# Fitting an antibody to a MoaD/ThiS family protein

An antibody approaching this site on a MoaD/ThiS family protein from Methanocella faces a mixed chemical problem. Oily side chains lie among charged groups and exposed backbone, and covering a polar group costs it the water that surrounds it. The binder must shelter the nonpolar surface while leaving polar atoms satisfied.

Target sequence: MAVCVDIVGYARSLFDRPRYSFEARRGFTLKGLMEELSKLARPDFRKRIYDAATGKMNEHIAVFINSREARSLRGLDTELKDGDVVTILPPMAGG

Starting antibody Fv: VH: EVHLLESGGNLVQPGGSLRLSCAASGFTDLLFIMSWVRQAPGKGLEWVSGVLVPNGKTDYADAVKGRFTITRDNSKNTLYLQMNSLRAEDTAIYYCAKMDILRYPLSFTSWGQGTLVTVSS VL: DIQMTQSPSSLSASVGDRVTITCQASQDILDDLAWYQQKPGKAPELRIYDASSLHTGVPSRFSGSGSGTDFTFTISSLQPEDIATYYCQQSYESPFTFGPGTKVDIK

Structure prediction before any mutation:
């Protein structure tokens, strides 16, 4: 029963592994996932991806749940379920 | 199997405009980047622009920023490059290329055969 | 932007020779590097991704190695069909820049 995270491009510099797996608990949200990732990441994660202290995502990072951008769902409040794949991509410059 | 076919390459005068198209088919993934990569005669490959599918975010090489616009028609799987204020140094074969994200991270797994743009002086 | 260099710019070798091409990135890019083969008059084709992983269908005589800033592409036994220009490309961040290419010819 898992949510998988794929980390791509320069975002990989913040982690030891390109892929992680987390238990899909009832009420587990993207925010909860980002908080778990912050515990595994190198210090720059806070500035470049997600700041756990403020609860804010870097607005230029693209996060996809399966093929849907989290921003088009409920953002950090999006509930994650068993079999979901979360993909963290480096920014395409704003366009 | 992914198929990419470019069209619209032509001879244009400096300062002119041209619109390239790339018809795409055979995608099995829903998360990828479509790009234009160019190659001047006898020269190397130069990334020009890309668009992230599905969110539509774009990026451009500095050399073309402000002059070129990449767009994609999701309903027809067609990629476009609007090129304005063309210069002699824009003369190149322009390739449409699909950049994979998950299986072959940020690598170009499919390429068209290219379309030639000549900006004559 | 990340600048990529390659060495040598061209080389000639005999059939059966071991051929080695190097690529350098202007900053640490982990193993986020791809290698492409471009035969004359054709579009490029992916050969290596993530510095060392062979793309599907690529002959085992092709290999890649390296991480950080220094990368190597090797053809263990050069064949006539390997005449091409070879490009590295950093797959770390946009703009996804290419090296200038290495032309490989047969003596």
């Amino acid at each position: 029963m898992a949510v998988c995270v794929d980390i791509v491009g320069y975002a990989r510099s913040l982690f030891d592994r390109p892929r992680y797996s987390f238990e899909a608990r009832r009420g587990f949200t993207l925010k909860g996932l980002m908080e778990e990732l912050s515990k595994l990441a190198r210090p720059d994660f806070r500035k470049r991806i997600y700041d756990a202290a403020t609860g804010k995502m870097n607005e230029h990072i693209a996060v996809f749940i399966n093929s849907r951008e989290a921003r088009s769902l409920r953002g950090l409040d999006t509930e994650l379920k068993d079999g979901d794949v979360v993909t963290i991509l480096p920014p395409m410059a704003g366009g | 199997e992914v198929h990419l076919l470019e069209s619209g390459g032509n001879l244009v005068q400096p300062g002119g405009s041209l619109r390239l198209s790339c018809a795409a088919s055979g995608f099995t993934d829903l998360l990828f980047i479509m790009s234009w990569v160019r190659q001047a005669p006898g020269k190397g490959l130069e990334w020009v622009s890309g668009v992230l599918v599905p969110n539509g975010k774009t990026d451009y090489a500095d050399a073309v920023k402000g002059r070129f616009t990449i767009t994609r028609d999701n309903s027809k799987n067609t990629l476009y490059l609007q090129m304005n204020s063309l210069r002699a140094e824009d003369t190149a074969i322009y390739y449409c290329a699909k950049m994979d994200i998950l299986r072959y991270p940020l690598s170009f797994t499919s390429w068209g055969q290219g379309t030639l743009v000549t900006v004559s002086s | 932007d990340i600048q990529m260099t390659q060495s040598p710019s061209s080389l000639s070798a005999s059939v059966g020779d071991r051929v080695t091409i190097t690529c350098q990135a202007s900053q640490d890019i982990l193993d986020d590097l791809a290698w492409y083969q471009q035969k004359p008059g054709k579009a490029p084709e992916l050969r290596i991704y993530d510095a060392s992983s062979l793309h599907t269908g690529v002959p085992s005589r092709f290999s890649g190695s390296g991480s950080g800033t220094d990368f190597t592409f090797t053809i263990s036994s050069l064949q006539p069909e390997d005449i091409a220009t070879y490009y590295c490309q950093q797959s770390y961040e946009s703009p996804f820049t290419f090296g200038p290419g290495t032309k490989v010819d047969i003596k």

Residues are numbered sequentially along each chain, not by an antibody numbering scheme. All structures and binding outcomes here are computed predictions, not measurements. Each variant adds a mutation to the best design so far, initially the starting antibody, and is compared with it.

## 1. Light-chain Y92K

What happens to affinity when light-chain Y92K is introduced?

Result: Predicted affinity falls. In CDR-L3, the tyrosine rests against target Y10 and makes a backbone-to-backbone hydrogen bond with it. Lysine only grazes Y10 and loses that bond. The salt bridge from light-chain D31 to target R12 also disappears, although light-chain D50 forms one. A flexible, charged side chain seems a poor substitute for the ring.

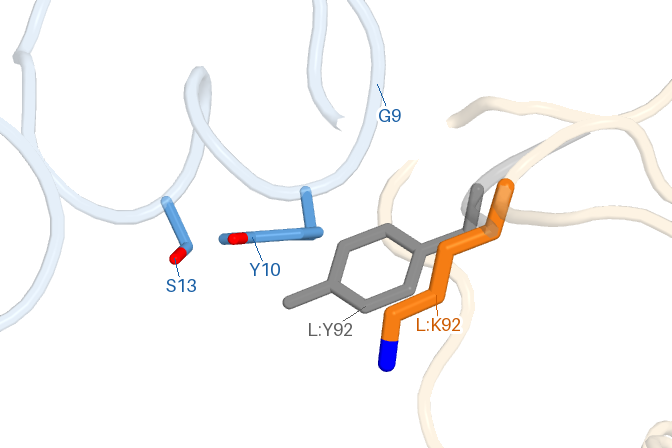
Light-chain Y92K near target G9, Y10 and S13, with the old side chain gray, the new one orange and target residues blue. Here and below, any dashes link polar atoms that lie close in one sampled model; the text counts only contacts that most of the models share.

## 2. Heavy-chain L30D

Can heavy-chain L30D out-bind the best design so far?

Result: No, it is predicted to tie, and leucine stays. Both side chains touch target S67 from CDR-H1. This small, polar neighbor apparently has little preference between an oily partner and an acidic one.

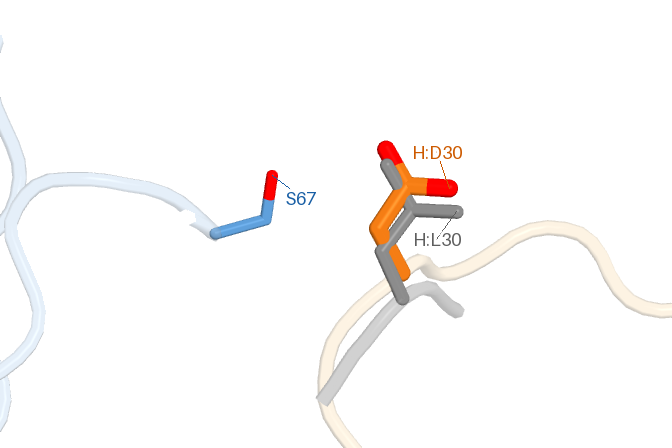
Heavy-chain L30D beside target S67.

## 3. Light-chain D31S

What is the expected effect of light-chain D31S?

Result: It is expected to diminish binding. The CDR-L1 salt bridge to target R12 becomes a neutral hydrogen bond. Light-chain D50 pairs with R12 instead, while heavy-chain L102 loses contact with target T87. Removing negative charge near the arginine may account for the decline.

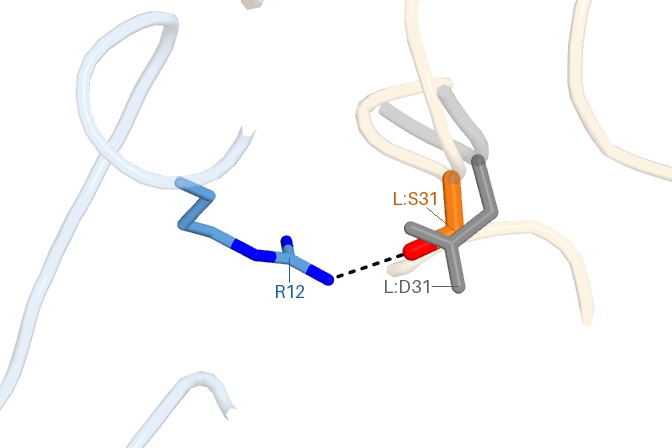
Light-chain D31S beside target R12.

## 4. Light-chain S94G

Does light-chain S94G tend to improve or spoil binding?

Result: It improves predicted binding and is carried forward. The CDR-L3 serine only brushes target M92, whereas glycine forms a backbone-to-backbone hydrogen bond with the target's own G94. Heavy-chain W47 now meets target A93, heavy-chain D59 hydrogen-bonds to the A93 backbone, and light-chain E93 reaches target Y10, though heavy-chain L52 leaves M92. Removing the side chain probably lets the target's C-terminal tail settle closer.

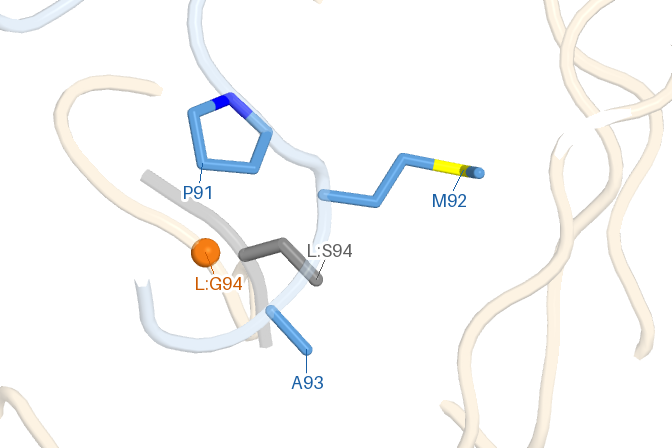
Light-chain S94G beside target P91, M92 and A93.

## 5. Light-chain Y92F

How does binding shift, if at all, with light-chain Y92F?

Result: Predicted binding barely shifts, so tyrosine stays. Phenylalanine keeps the backbone bond to target Y10 and the contacts with Y10 and S13, losing the hydrogen bond that tyrosine now makes to S13. Taken with the lysine variant, this suggests that the ring matters more than its hydroxyl.

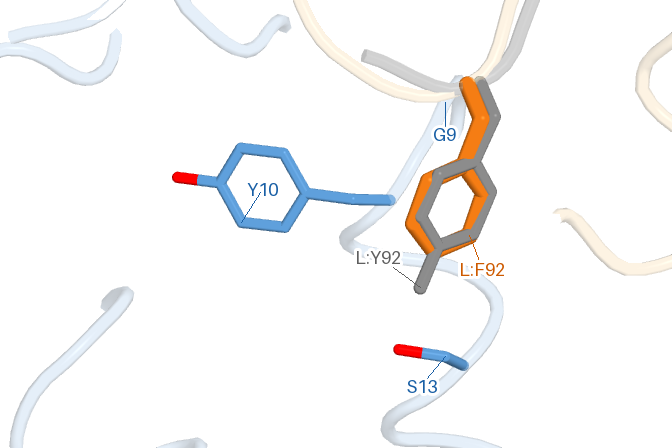
Light-chain Y92F near target G9, Y10 and S13.

## 6. Heavy-chain L31T

Is there any binding benefit from heavy-chain L31T?

Result: None; it is predicted to be a major liability. The CDR-H1 leucine spans F64 and T87 on the target's strands, but threonine reaches only F64. Heavy-chain P54 also loses F64, and heavy-chain L102 loses target D6. The shorter, more polar side chain probably leaves this patch underfilled.

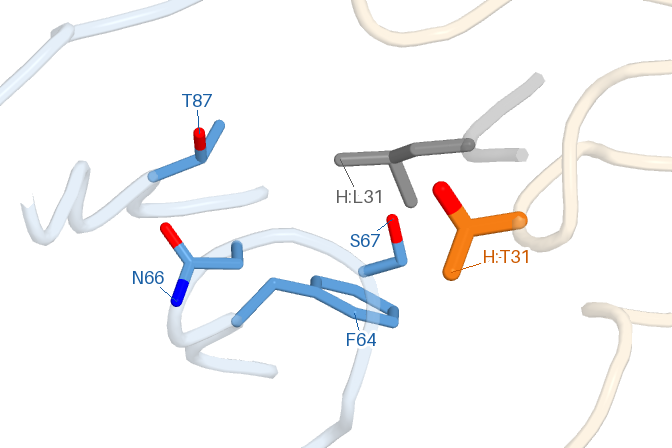
Heavy-chain L31T near target F64, N66, S67 and T87.

## 7. Light-chain G94A

What happens to affinity with light-chain G94A?

Result: Predicted affinity falls. Alanine touches target M92 but gives up the backbone bond to target G94. Heavy-chain W47 separates from target A93, light-chain F96 from M92, and light-chain E93 from its salt-bridge partner, target R48. Even a methyl group appears to obstruct the tail's close approach.

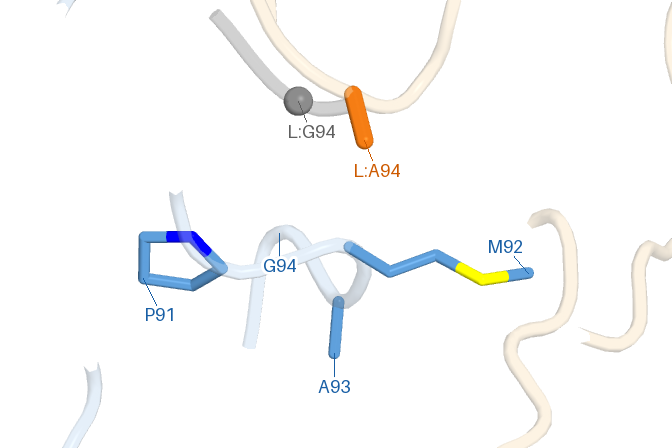
Light-chain G94A beside target P91, M92, A93 and G94.

## 8. Heavy-chain L31Y

Can heavy-chain L31Y out-bind the best design so far?

Result: No, it falls far short in the prediction. Tyrosine keeps target F64, reaches S67, R68 and E69, and hydrogen-bonds to the E69 backbone, but abandons T87. Heavy-chain L52 and P54 both lose F64, and heavy-chain L102 loses target D6. The ring seems too bulky for leucine's place, and its new contacts do not compensate.

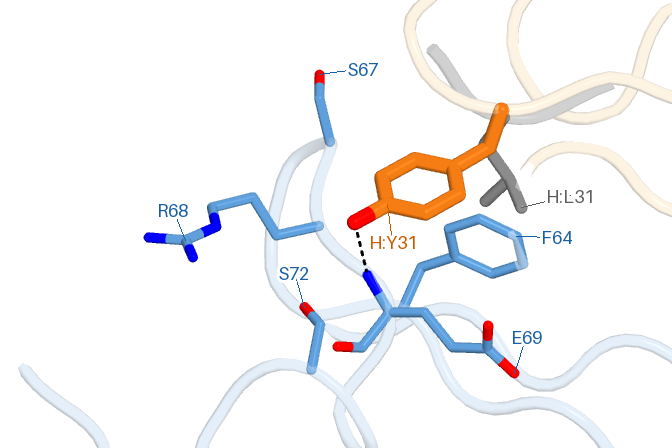
Heavy-chain L31Y near target F64, S67, R68, E69 and S72, with the old binder laid onto the new pose.

## 9. Light-chain L30M

What effect is expected from light-chain L30M?

Result: Essentially no effect on binding is expected, and leucine is retained. Either CDR-L1 side chain lies against R12 and S13 on a target helix. Their similar size and nonpolar character probably make them interchangeable here.

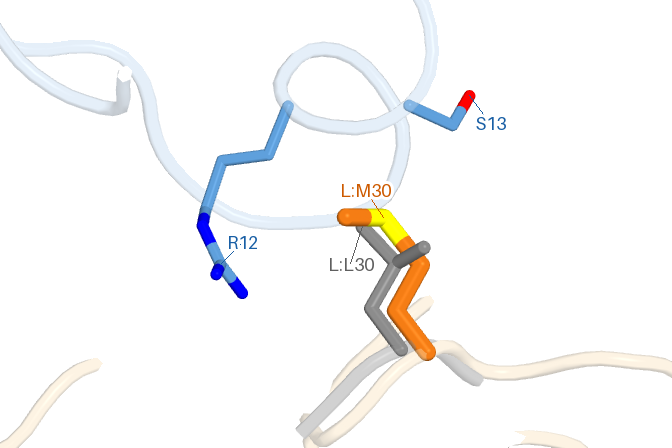
Light-chain L30M beside target R12 and S13.

## 10. Heavy-chain T58W

Does heavy-chain T58W tend to help or spoil binding?

Result: It tends to spoil predicted binding. Threonine and tryptophan alike only skim target M92 from CDR-H2, so the large ring adds no real packing. Heavy-chain K57 now sits near target R71, and repulsion between these positive charges may contribute, but the contacts give no firm explanation.

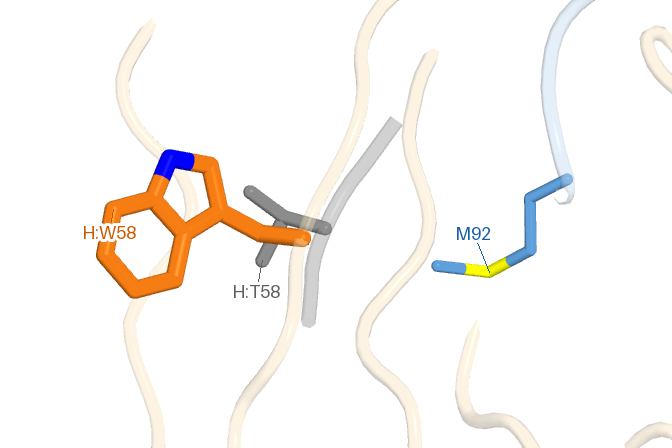
Heavy-chain T58W near target M92.

## 11. Light-chain G94L

Which way, if any, does light-chain G94L shift binding?

Result: Predicted binding shifts sharply downward. Like alanine, leucine trades the backbone bond to target G94 for contact with M92. Heavy-chain L52 regains M92, but heavy-chain W47 loses target A93, and light-chain E93 loses target Y10 and R48. Glycine outperforms serine, alanine and leucine, suggesting that this position needs room or backbone freedom.

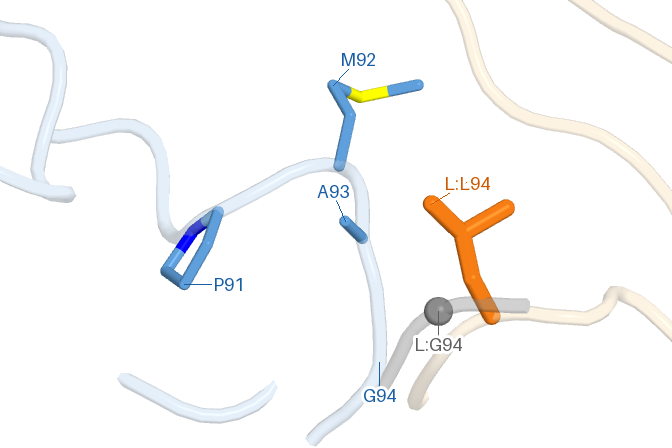
Light-chain G94L beside target P91, M92, A93 and G94.

## 12. Light-chain P95R

Does light-chain P95R bring any binding benefit?

Result: None; it is a predicted liability. The CDR-L3 proline lightly touches target M92, A93 and G94, while arginine finds no lasting partner. Heavy-chain N55 loses its hydrogen bond to target E69, and heavy-chain D59 loses its packing with M92, despite new tail contacts from heavy-chain K57 and L106. Proline's rigidity may help shape the loop that receives the tail.

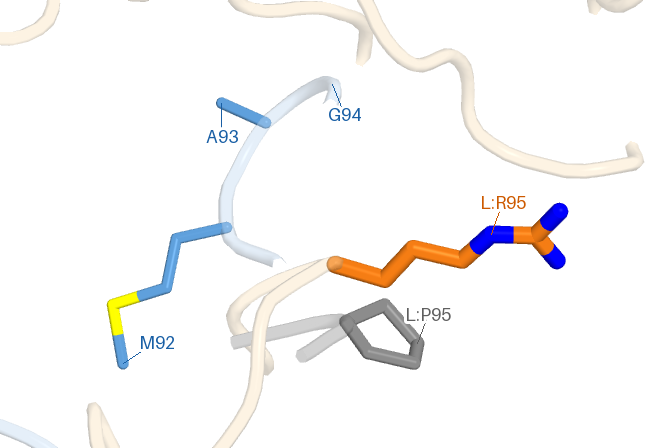
Light-chain P95R near target M92, A93 and G94.

## 13. Light-chain D31E

What happens to affinity when light-chain D31E is introduced?

Result: Predicted affinity holds about steady, and aspartate stays. Glutamate loses the salt bridge to target R12 and makes no consistent target contact, while light-chain D50 takes over the pairing. Because D50 also steps in for the less successful serine variant, keeping negative charge nearby may matter more than this particular bridge.

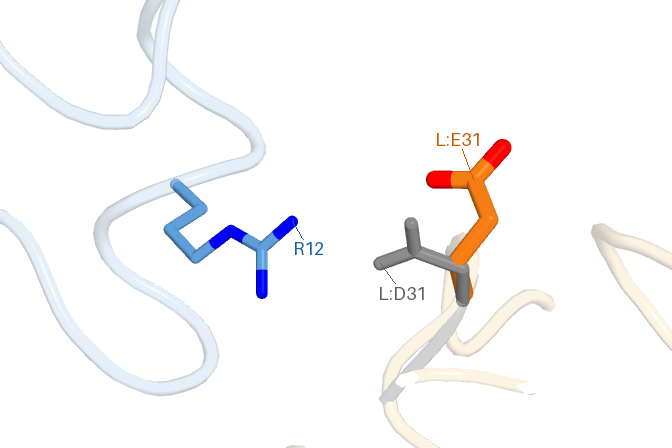
Light-chain D31E near target R12.

## 14. Heavy-chain L31K

Can heavy-chain L31K out-bind the best design so far?

Result: No, it is predicted to fall short, though by less than threonine or tyrosine. Lysine keeps both target F64 and T87 and adds a hydrogen bond to the backbone of target N66. Its hydrocarbon stem may partly imitate leucine, while its charge is probably costly beside this largely nonpolar patch.

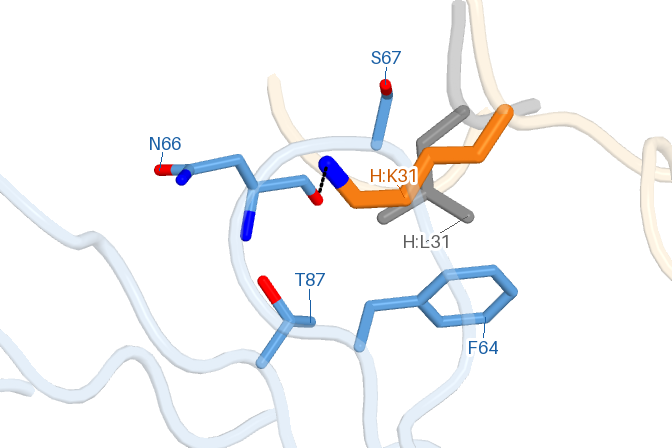
Heavy-chain L31K near target F64, N66, S67 and T87.

## 15. Heavy-chain L102I

What is the expected effect of heavy-chain L102I?

Result: Binding is expected to stay about the same, so leucine remains. From CDR-H3, leucine presses against target D6 and T87, which isoleucine only grazes. The salt bridge between light-chain E93 and target R48 also lapses. Neither the snug fit nor that bridge seems decisive here.

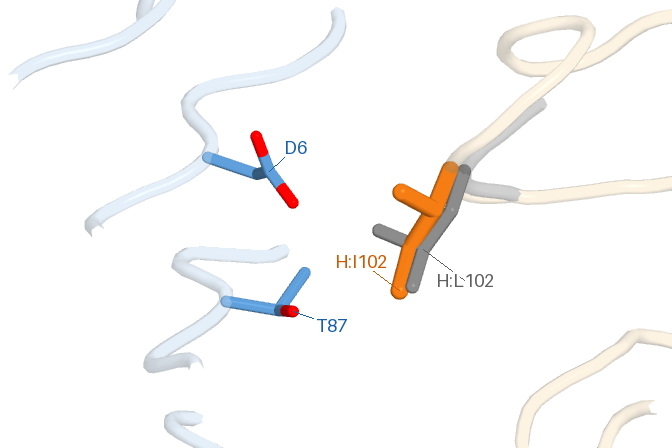
Heavy-chain L102I near target D6 and T87.

## 16. Heavy-chain L52P

Does heavy-chain L52P tend to improve or spoil binding?

Result: It improves predicted binding and joins light-chain S94G in the best design so far. The CDR-H2 leucine contacts target F64 and L89; proline contacts F64 and M92, while heavy-chain I33 takes up L89. Heavy-chain P54 moves from F64 to target S67, which heavy-chain L30 releases, and heavy-chain N55 loses its hydrogen bond to target E69. The compact ring may stiffen the loop and let the nonpolar groups nest better.

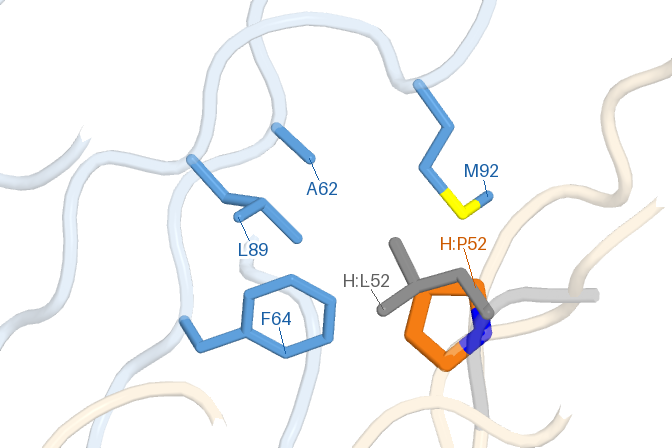
Heavy-chain L52P near target A62, F64, L89 and M92.

## 17. Light-chain D32L

How does binding shift, if at all, with light-chain D32L?

Result: Predicted binding shifts upward, and the mutation is kept. The CDR-L1 aspartate forms a salt bridge with target R12, whereas leucine lies against both R12 and G9. Arginine has a hydrocarbon stem and glycine leaves its backbone accessible, so covering them may be worth more than a charge pair that competes with water.

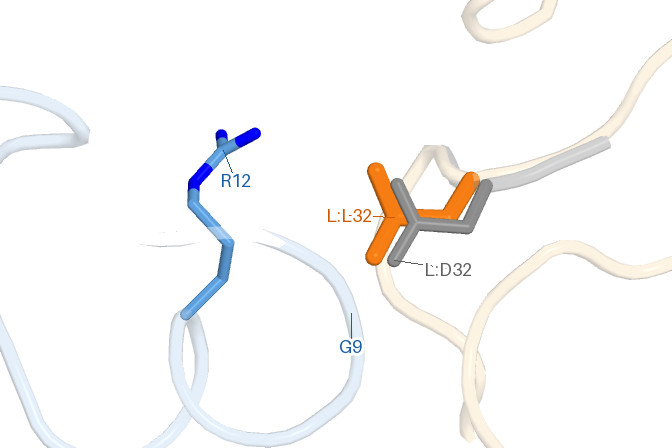
Light-chain D32L beside target G9 and R12.

## 18. Heavy-chain G50P

Is there any binding benefit from heavy-chain G50P?

Result: None; the predicted loss is large. Both residues make only glancing contact with target M92 from CDR-H2, but the neighbors suffer: heavy-chain I33, W47 and P52 lose target L89, A93 and F64, respectively. Proline restricts the backbone and removes its amide hydrogen, which probably distorts the support for these residues.

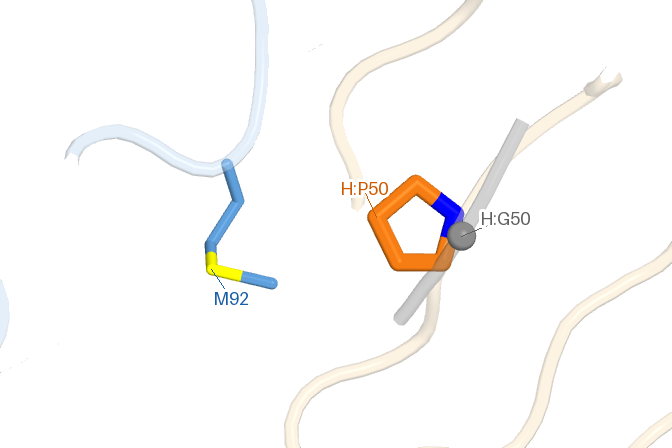
Heavy-chain G50P near target M92.

## What this target wants from a binder

The best design overall is variant 17, carrying heavy-chain L52P and light-chain D32L+S94G. It is predicted to bind far better than the starting antibody, with a confidently modelled interface.

Final sequence: VH: EVHLLESGGNLVQPGGSLRLSCAASGFTDLLFIMSWVRQAPGKGLEWVSGVPVPNGKTDYADAVKGRFTITRDNSKNTLYLQMNSLRAEDTAIYYCAKMDILRYPLSFTSWGQGTLVTVSS VL: DIQMTQSPSSLSASVGDRVTITCQASQDILDLLAWYQQKPGKAPELRIYDASSLHTGVPSRFSGSGSGTDFTFTISSLQPEDIATYYCQQSYEGPFTFGPGTKVDIK

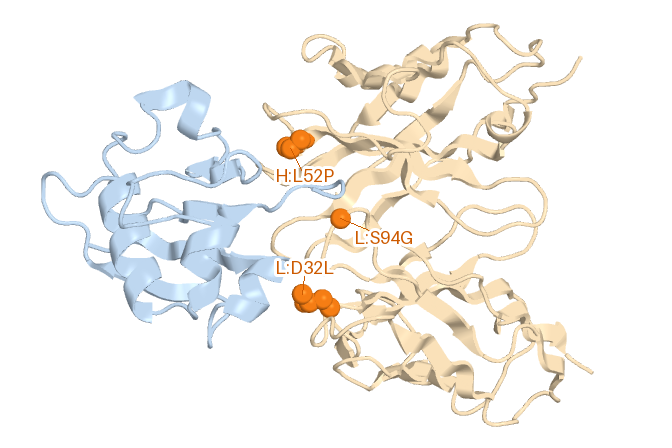
The final complex, with the target pale blue, the binder pale orange and side chains that differ from the start as orange spheres.

Over target F64, T87 and L89, the predictions favor closely fitted nonpolar side chains: leucine at heavy-chain 31 and proline at heavy-chain 52, accompanied by heavy-chain I33. At the target's M92–G94 tail, they favor glycine at light-chain 94 and proline at light-chain 95, with heavy-chain W47 and light-chain F96 providing packing and heavy-chain D59 bonding to the backbone.

Around target G9, Y10, R12 and S13, the preferred arrangement is an aromatic ring at light-chain 92, leucine at light-chain 32 and an acidic residue at light-chain 31. Light-chain 30, heavy-chain 30 and heavy-chain 102 tolerate the alternatives tried.

The predictions disfavor side chains at light-chain 94, positive charge at light-chain 92 or 95, tryptophan at heavy-chain 58, proline at heavy-chain 50, and shorter, bulkier or charged replacements at heavy-chain 31. Overall, they favor close fit and room for the target's backbone over simply adding contacts.